# Reshaping an antibody against ribonuclease VapC

The starting design is an antibody Fv set against a largely helical face of ribonuclease VapC from unclassified Halobacteriales. All structures and binding outcomes here come from computer models, not measurements.

Target: MKLLLDTNTLIASISEQNAAAERLLDADHDFCVALLSLMELRTVLTKKKQLEQSRVEQIIDGIAARTDVYALEREDALRAYRRQTDTLLYPIDCLLFSLADGIDAELVTFDTELQDAGAVAPGAVS

Starting design: VH: QVQLVQSGAEVKKPGASVKLSCKASGFFDFIYDISWVRQAPGQGLEWMGEIKQFEPITNYAQKFQGRVTITADTSTSTAYMELSSLRSEDTAVYYCARIALDLESDDDDPPTYFLGSWGQGTLVTVSS VL: DIQMTQSPSSLSASVGDKVTITCHASQGISNYLAWYQQKPGKAPKPLIYAASKLQSGVPSRFSGGGSGADYTLTISSLQPEDFATYYCQQNYNTPWTFGQGTKVEIK

Predicted starting complex, target first:
């Protein structure tokens, strides 16, 4: 399957603390990541988790080498505005849904509000 | 999920050296720090040392200082542990283990580490 | 080096019993403590990290507690698969020392 991973799924997949995320990455899927999610991950690891910058850069580089990285485009933003009008989701979540639609991927997340809106839980991917 | 595969069992004579390998595989095989832990027959776990591959920094337990060398080859995702001047009391199963980071703690808490994935162990027998 | 002392060294228990294992550090370790389970012929596996947090996939009958220098592992209702040796380990300062182990045997 073609799967768009959000930042929290990336965090869970780095740590050996989440069996669902570990099983997901063991399966034969096409993993995609928004460029914005890599920027957010970098910020979390450096500022909130206080990891050394050189170590964080190696993590980001390794993820980028093993996934398809997508920047948001104008059409993604226009679709996100339409989705936001129809829901109470945060703007960034609507952008991720819009990107997933644009690249024909399933958005994968632990967030139950996003799952209720059509995303897939890591443990539900088979 | 990271898997750690260790080199095969070894039989050595006193005074020799042994060099064990530990190869990581999986999606995150590129970001591992490795500890080496041994267990003599019928005994408990004994931490020997670690390598943090990206700095790199090594730390050794004082008991093994001068006899142990831990290295890594990042291009092959393989860590090595060499133990010199072997004695019969060095007969043990030697484990490599990935040093995992707790990323699920509160954002304000300092990170904690634990030994997540373990290799299958390598028996080293030192006998005359 | 921080010395870790487990108590008891071994115990015998029946299925369904509550089991408590203690771990004493030679100094305060600020909850930087992990618990591992090892079955014969197998590598250890983590049960608990940060003194009280359950590793993914570990049954809820396992719990960790304590603070400062004194920590516990509790199994609320012992199951047949829980007969194993248990180790604590401090992750406060290198060397990352283990306790001597507690063997839990069938009574």

Numbering runs sequentially along each chain. HC and LC mark the antibody's heavy and light chains, and unmarked residues belong to the target.

CDR-H1 lays hydrophobic side chains against Ile14, Leu25 and Ile59, while HC Asp29 and HC Asp33 form salt bridges with Arg66 and Arg55. CDR-H3 and the light chain gather around the loop carrying Glu16 and Gln17. Each candidate is built on and compared with the template, the best design so far.

## HC Asp109Gly

HC Asp109, in CDR-H3, has no stable target contact. Does glycine here impair binding?

No, predicted binding improves, and this becomes the template. HC Gly109 forms a backbone-to-backbone hydrogen bond with Lys48, and HC Asp107 bonds to Lys49 as HC Leu103 leaves it. Glycine's flexibility probably lets the loop settle closer.

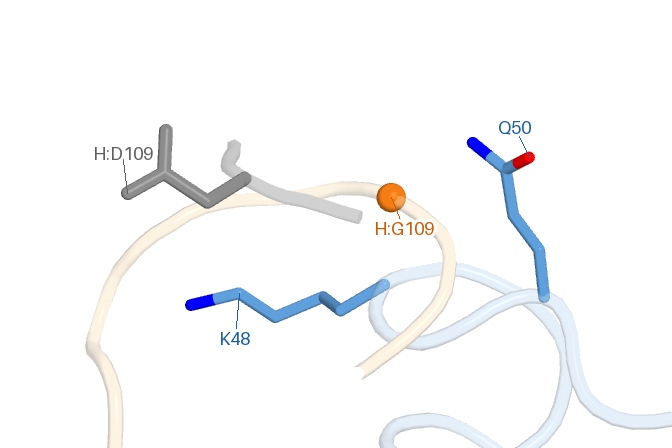
HC Asp109Gly near Lys48 and Gln50, with the old binder overlaid on the new pose (old side chain gray, new orange, target blue). Throughout, dashed lines are the polar contacts of just the one model drawn; a bond that most other predictions lack is treated as absent in the text.

## HC Gly26Lys and Pro110Val

HC Gly26 in CDR-H1 has no lasting contact, and HC Pro110 grazes Lys49 and Gln50. Do these substitutions leave binding unchanged?

No, predicted binding falls, so the template stays. The lysine only brushes Asp26, the valine makes no steady contact, and HC Gln1 loses its hydrogen bonds to Glu22 and Asp26. Replacing either glycine or proline could disturb a loop's shape.

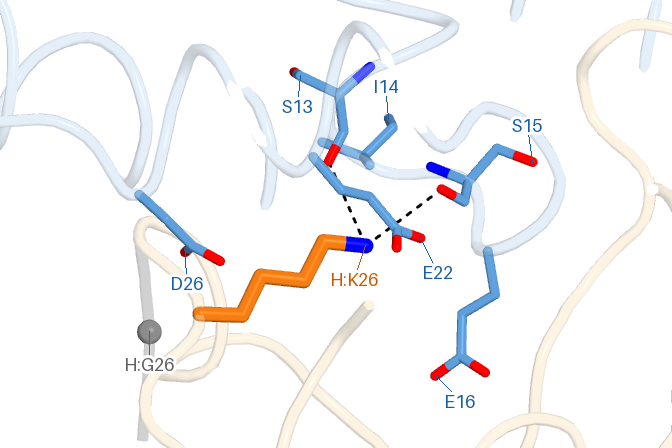
HC Gly26Lys with Ser13 through Glu16, Glu22 and Asp26.

## HC Lys52Leu

HC Lys52, in CDR-H2, does not engage the target. How does binding shift, if at all, with leucine?

The prediction holds steady, and lysine is retained. Leucine finds no partner either, which likely explains the tie, although HC Phe54 moves from Gln58 to Glu52.

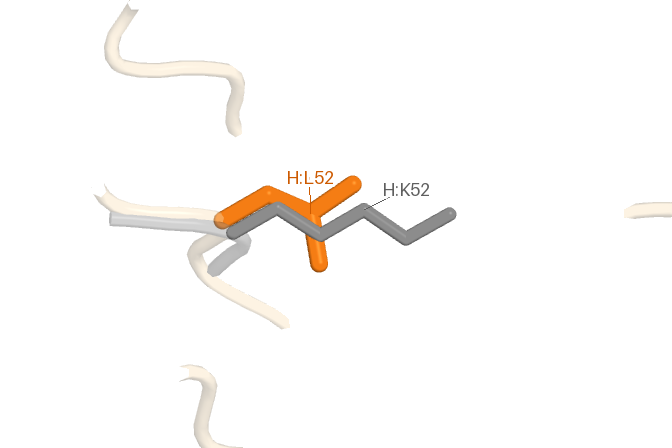
HC Lys52Leu, with no target residue close enough to draw.

## HC Phe28Ala and Phe54His

HC Phe28 rests against Ser13, Ile14, Leu25 and Ile63, and HC Phe54 against Arg55 and Gln58. Where does this candidate rank?

Above the template in predicted binding, so both substitutions carry forward. The alanine keeps only Ile14, while neighboring HC Phe27 picks up Ser13 and Asp26. The histidine stays against Arg55 and hydrogen-bonds to Glu52. A polar ring may suit that charged patch, though either change could drive the gain.

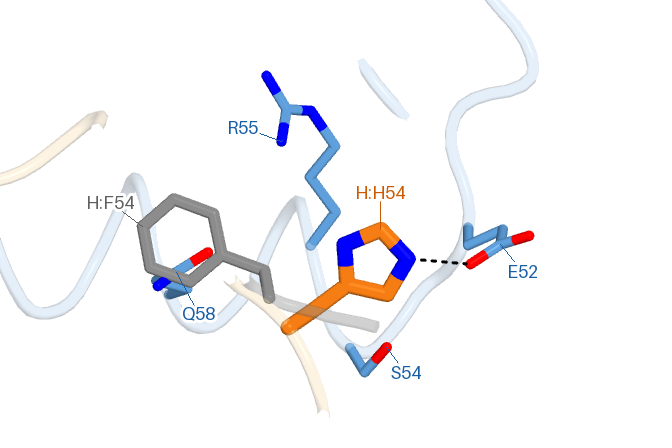
HC Phe54His with Glu52, Ser54, Arg55 and Gln58.

## HC Phe27Asn and Phe114Leu

HC Phe27 nestles among Ser13, Leu25, Arg66 and Thr67, while HC Phe114 in CDR-H3 leans on Gln17. How does this candidate bind compared with the template?

Far more weakly, by prediction, and it is discarded. The model cannot place it reliably, so its contacts are unknown. Losing the well-packed ring at HC 27 is a plausible cause, but is not tested alone.

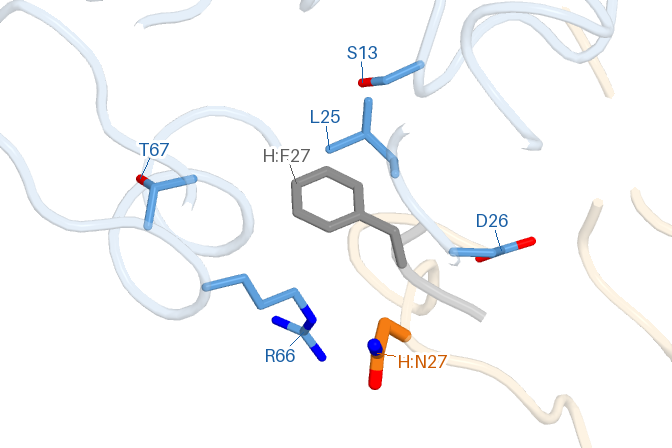
HC Phe27Asn overlaid on the earlier design's pose, with Ser13, Leu25, Asp26, Arg66 and Thr67.

## HC Gln53Ser and Leu101Met

HC Gln53 skims Gln58, and HC Leu101 lies against Leu51 and Arg55. Is binding impaired by this pair?

Not at all: predicted binding is enhanced, and both join the template. The serine hydrogen-bonds to Gln58, while the methionine keeps Arg55 and releases Leu51. The short hydroxyl side chain may fit better, though the two effects cannot be separated.

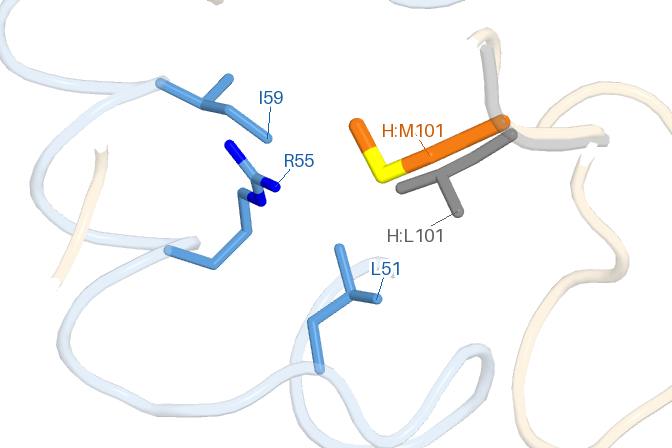
HC Leu101Met with Leu51, Arg55 and Ile59.

## HC Glu55Asp, Ile57Ser, Asp106Glu and Phe114Tyr

HC Glu55 sits near the like-charged Glu52, and HC Ile57 has no steady contact. HC Asp106 makes a backbone hydrogen bond to Lys48, and HC Phe114 touches Gln17. Is binding unchanged by these four?

No, computed binding rises, and all four are kept. The first three positions interact much as before. The tyrosine adds a hydrogen bond to Gln17, as does the HC Met101 backbone, while HC Asp102 and HC Leu103 lose theirs. This rearrangement may help, but no single substitution can claim the credit.

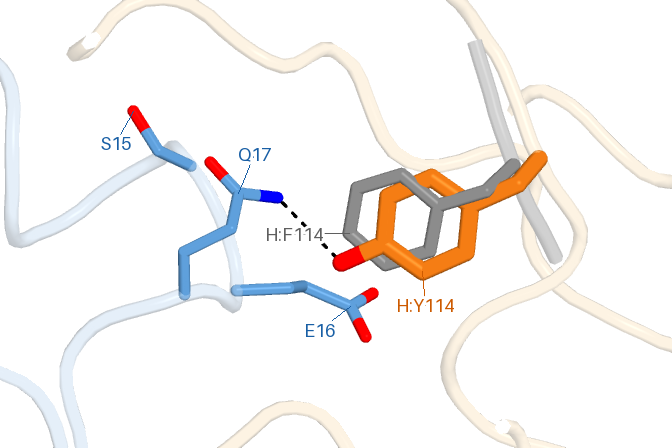
HC Phe114Tyr with Ser15, Glu16 and Gln17.

## HC His54Tyr

HC His54 now hydrogen-bonds to Glu52 and Arg55 and also touches Ser54 and Gln58. Which way does tyrosine move binding?

Neither way appreciably, the model predicts, so histidine stays. Tyrosine loses the Arg55 bond but preserves the packing and the Glu52 bond, suggesting that either polar ring serves.

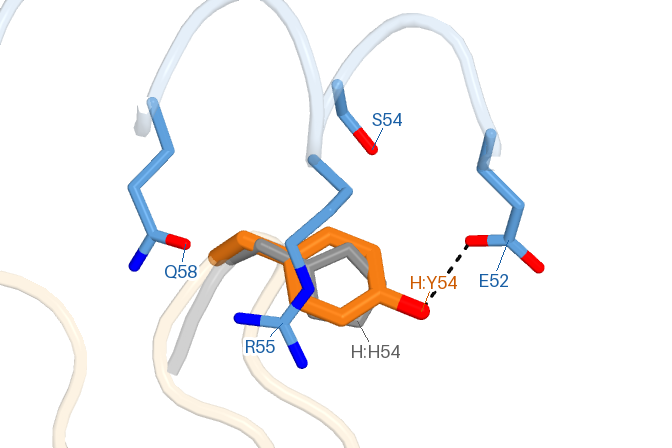
HC His54Tyr with Glu52, Ser54, Arg55 and Gln58.

## LC Tyr49Trp

The framework residue LC Tyr49 lies against Gln17. How should tryptophan rank against it?

About level in predicted binding, and tyrosine remains. The larger ring also covers Gln17, apparently doing the same job, though LC Ser56 loses its bond to the Ala19 backbone.

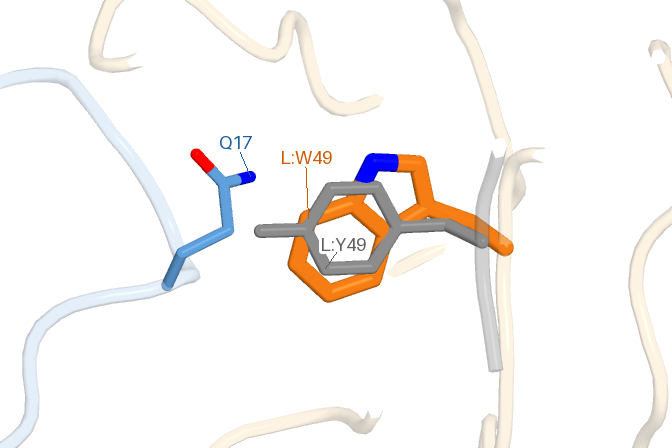
LC Tyr49Trp beside Gln17.

## HC Tyr114Arg

HC Tyr114 both packs against and hydrogen-bonds to Gln17. How does an arginine version compare?

It is expected to bind about as well, leaving the template unchanged. Arginine bonds to the backbone of Ser15 and Glu16 instead, perhaps offsetting the lost Gln17 contacts.

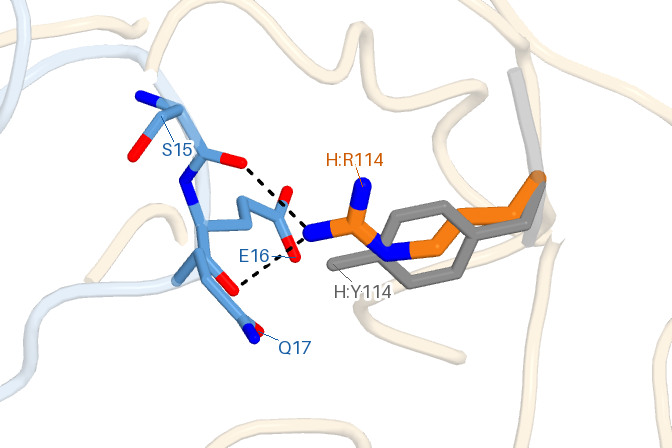
HC Tyr114Arg with Ser15, Glu16 and Gln17.

## HC Ser53Arg and Leu103Tyr

HC Ser53 bonds to Gln58, and HC Leu103 in CDR-H3 touches Ile14. Do these substitutions impair binding?

Yes, severely in the prediction, and neither is kept. The arginine barely reaches Gln58. The tyrosine contacts Ile14, Leu45, Leu51 and Ile59, but HC Ala28 loses Ile14. The lost hydrogen bond or crowding in this hydrophobic patch could outweigh the extra packing.

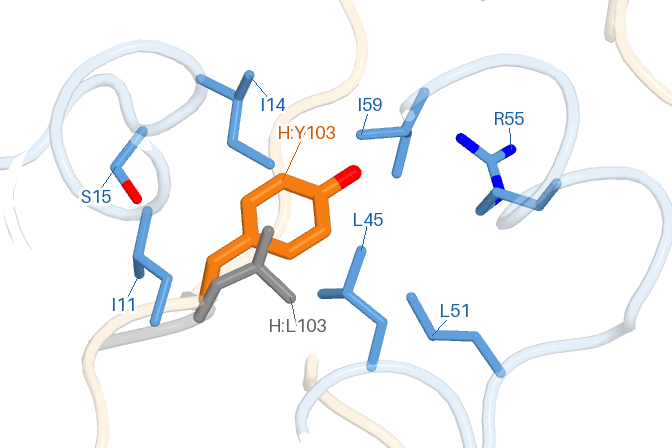
HC Leu103Tyr with Ile11, Ile14, Ser15, Leu45, Leu51, Arg55 and Ile59.

## HC Leu103Tyr and Pro110Leu

In the template, HC Leu103 rests on Ile14, and HC Pro110 brushes Lys49 and Gln50. Does this pairing leave binding as it is?

No, modeled binding drops sharply, and the template stands. The tyrosine packs against Ile14 and Ile59, while the new leucine has no stable contact. HC Met101 loses Gln17 and Arg55, and HC Glu106 loses Lys48. Two large losses now share HC Tyr103, suggesting that it distorts CDR-H3, although removing the proline may contribute.

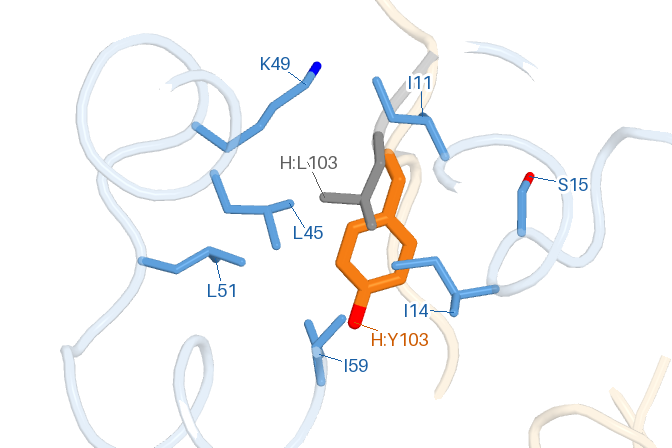
HC Leu103Tyr with Ile11, Ile14, Ser15, Leu45, Lys49, Leu51 and Ile59.

## HC Asp33Arg and Tyr114Phe

HC Asp33 forms a salt bridge with Arg55, and HC Tyr114 bonds to Gln17. How does binding shift with this pair?

Steeply downward in the model, so both are dropped. The new arginine faces Arg55, turning attraction into repulsion, while the phenylalanine keeps its Gln17 packing without the hydrogen bond. The charge reversal is the likelier cause, since earlier templates accommodate phenylalanine at HC 114.

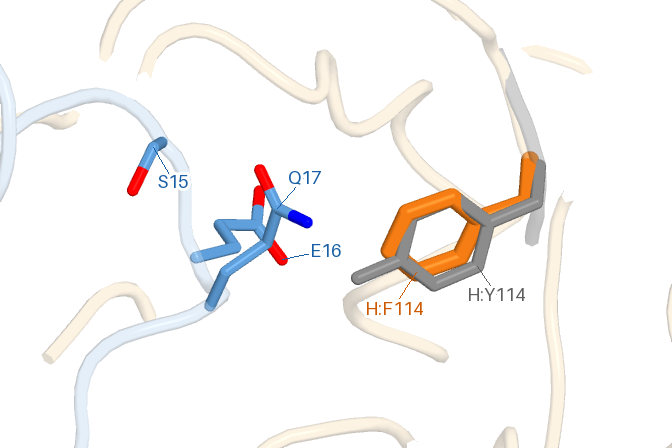
HC Tyr114Phe with Ser15, Glu16 and Gln17.

## HC Glu104Asp

HC Glu104, in CDR-H3, rests against Ala12. Where does aspartate rank?

Roughly level with the template in predicted binding, and glutamate stays. The shorter acid only grazes Ile11, Ala12, Ser15, Gln17 and Asn18, so side-chain length seems to matter little here.

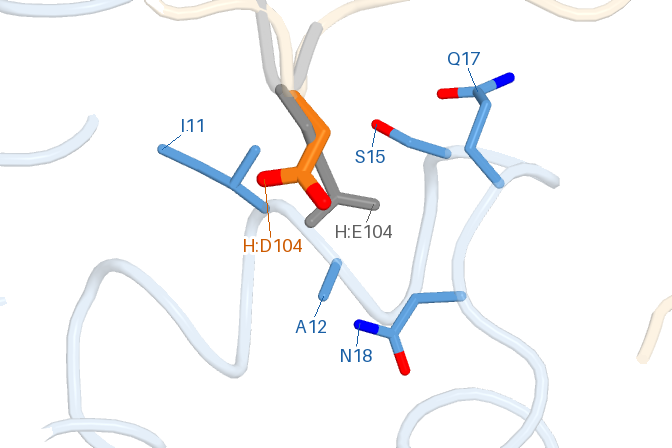
HC Glu104Asp with Ile11, Ala12, Ser15, Gln17 and Asn18.

## What VapC wants from a binder

The best design carries HC Phe28Ala, Gln53Ser, Phe54His, Glu55Asp, Ile57Ser, Leu101Met, Asp106Glu, Asp109Gly and Phe114Tyr. It is predicted to bind far better than the starting design, with a confidently modeled interface.

Final design: VH: QVQLVQSGAEVKKPGASVKLSCKASGFADFIYDISWVRQAPGQGLEWMGEIKSHDPSTNYAQKFQGRVTITADTSTSTAYMELSSLRSEDTAVYYCARIAMDLESEDDGPPTYYLGSWGQGTLVTVSS VL: DIQMTQSPSSLSASVGDKVTITCHASQGISNYLAWYQQKPGKAPKPLIYAASKLQSGVPSRFSGGGSGADYTLTISSLQPEDFATYYCQQNYNTPWTFGQGTKVEIK

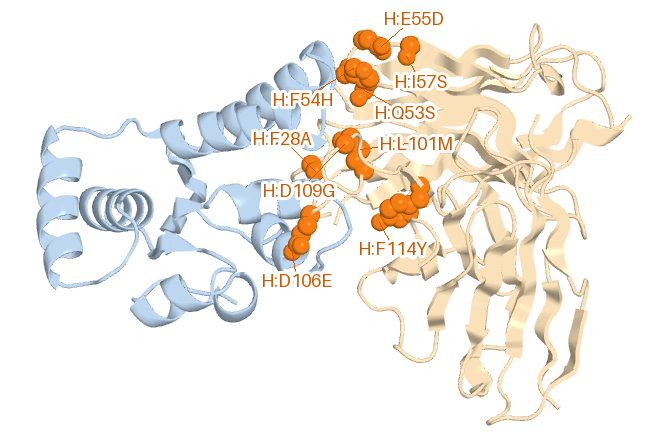
The final complex, with the target pale blue, the binder pale orange and changed side chains as orange spheres.

The predictions favor hydrophobic packing flanked by matched charges. HC Phe27, Phe30, Ile31 and Leu103 cover the surface around Ile14, Leu25 and Ile59. Acids at HC 29 and 33 meet Arg66 and Arg55, and HC Arg98 meets Glu16, though several of these positions are never varied.

Around the edges, the models favor a small hydrogen-bonding residue at HC 53, a polar ring at HC 54, and glycine at HC 109 for backbone contact with Lys48. The loop around Gln17 accepts tyrosine or arginine at HC 114, and tyrosine or tryptophan at LC 49.

The changes to avoid, each seen only in paired substitutions, are a positive charge facing Arg55, tyrosine at HC 103, and losing the ring at HC 27. Replacing HC Gly26, Ser53 or Pro110 also accompanies weaker predicted binding.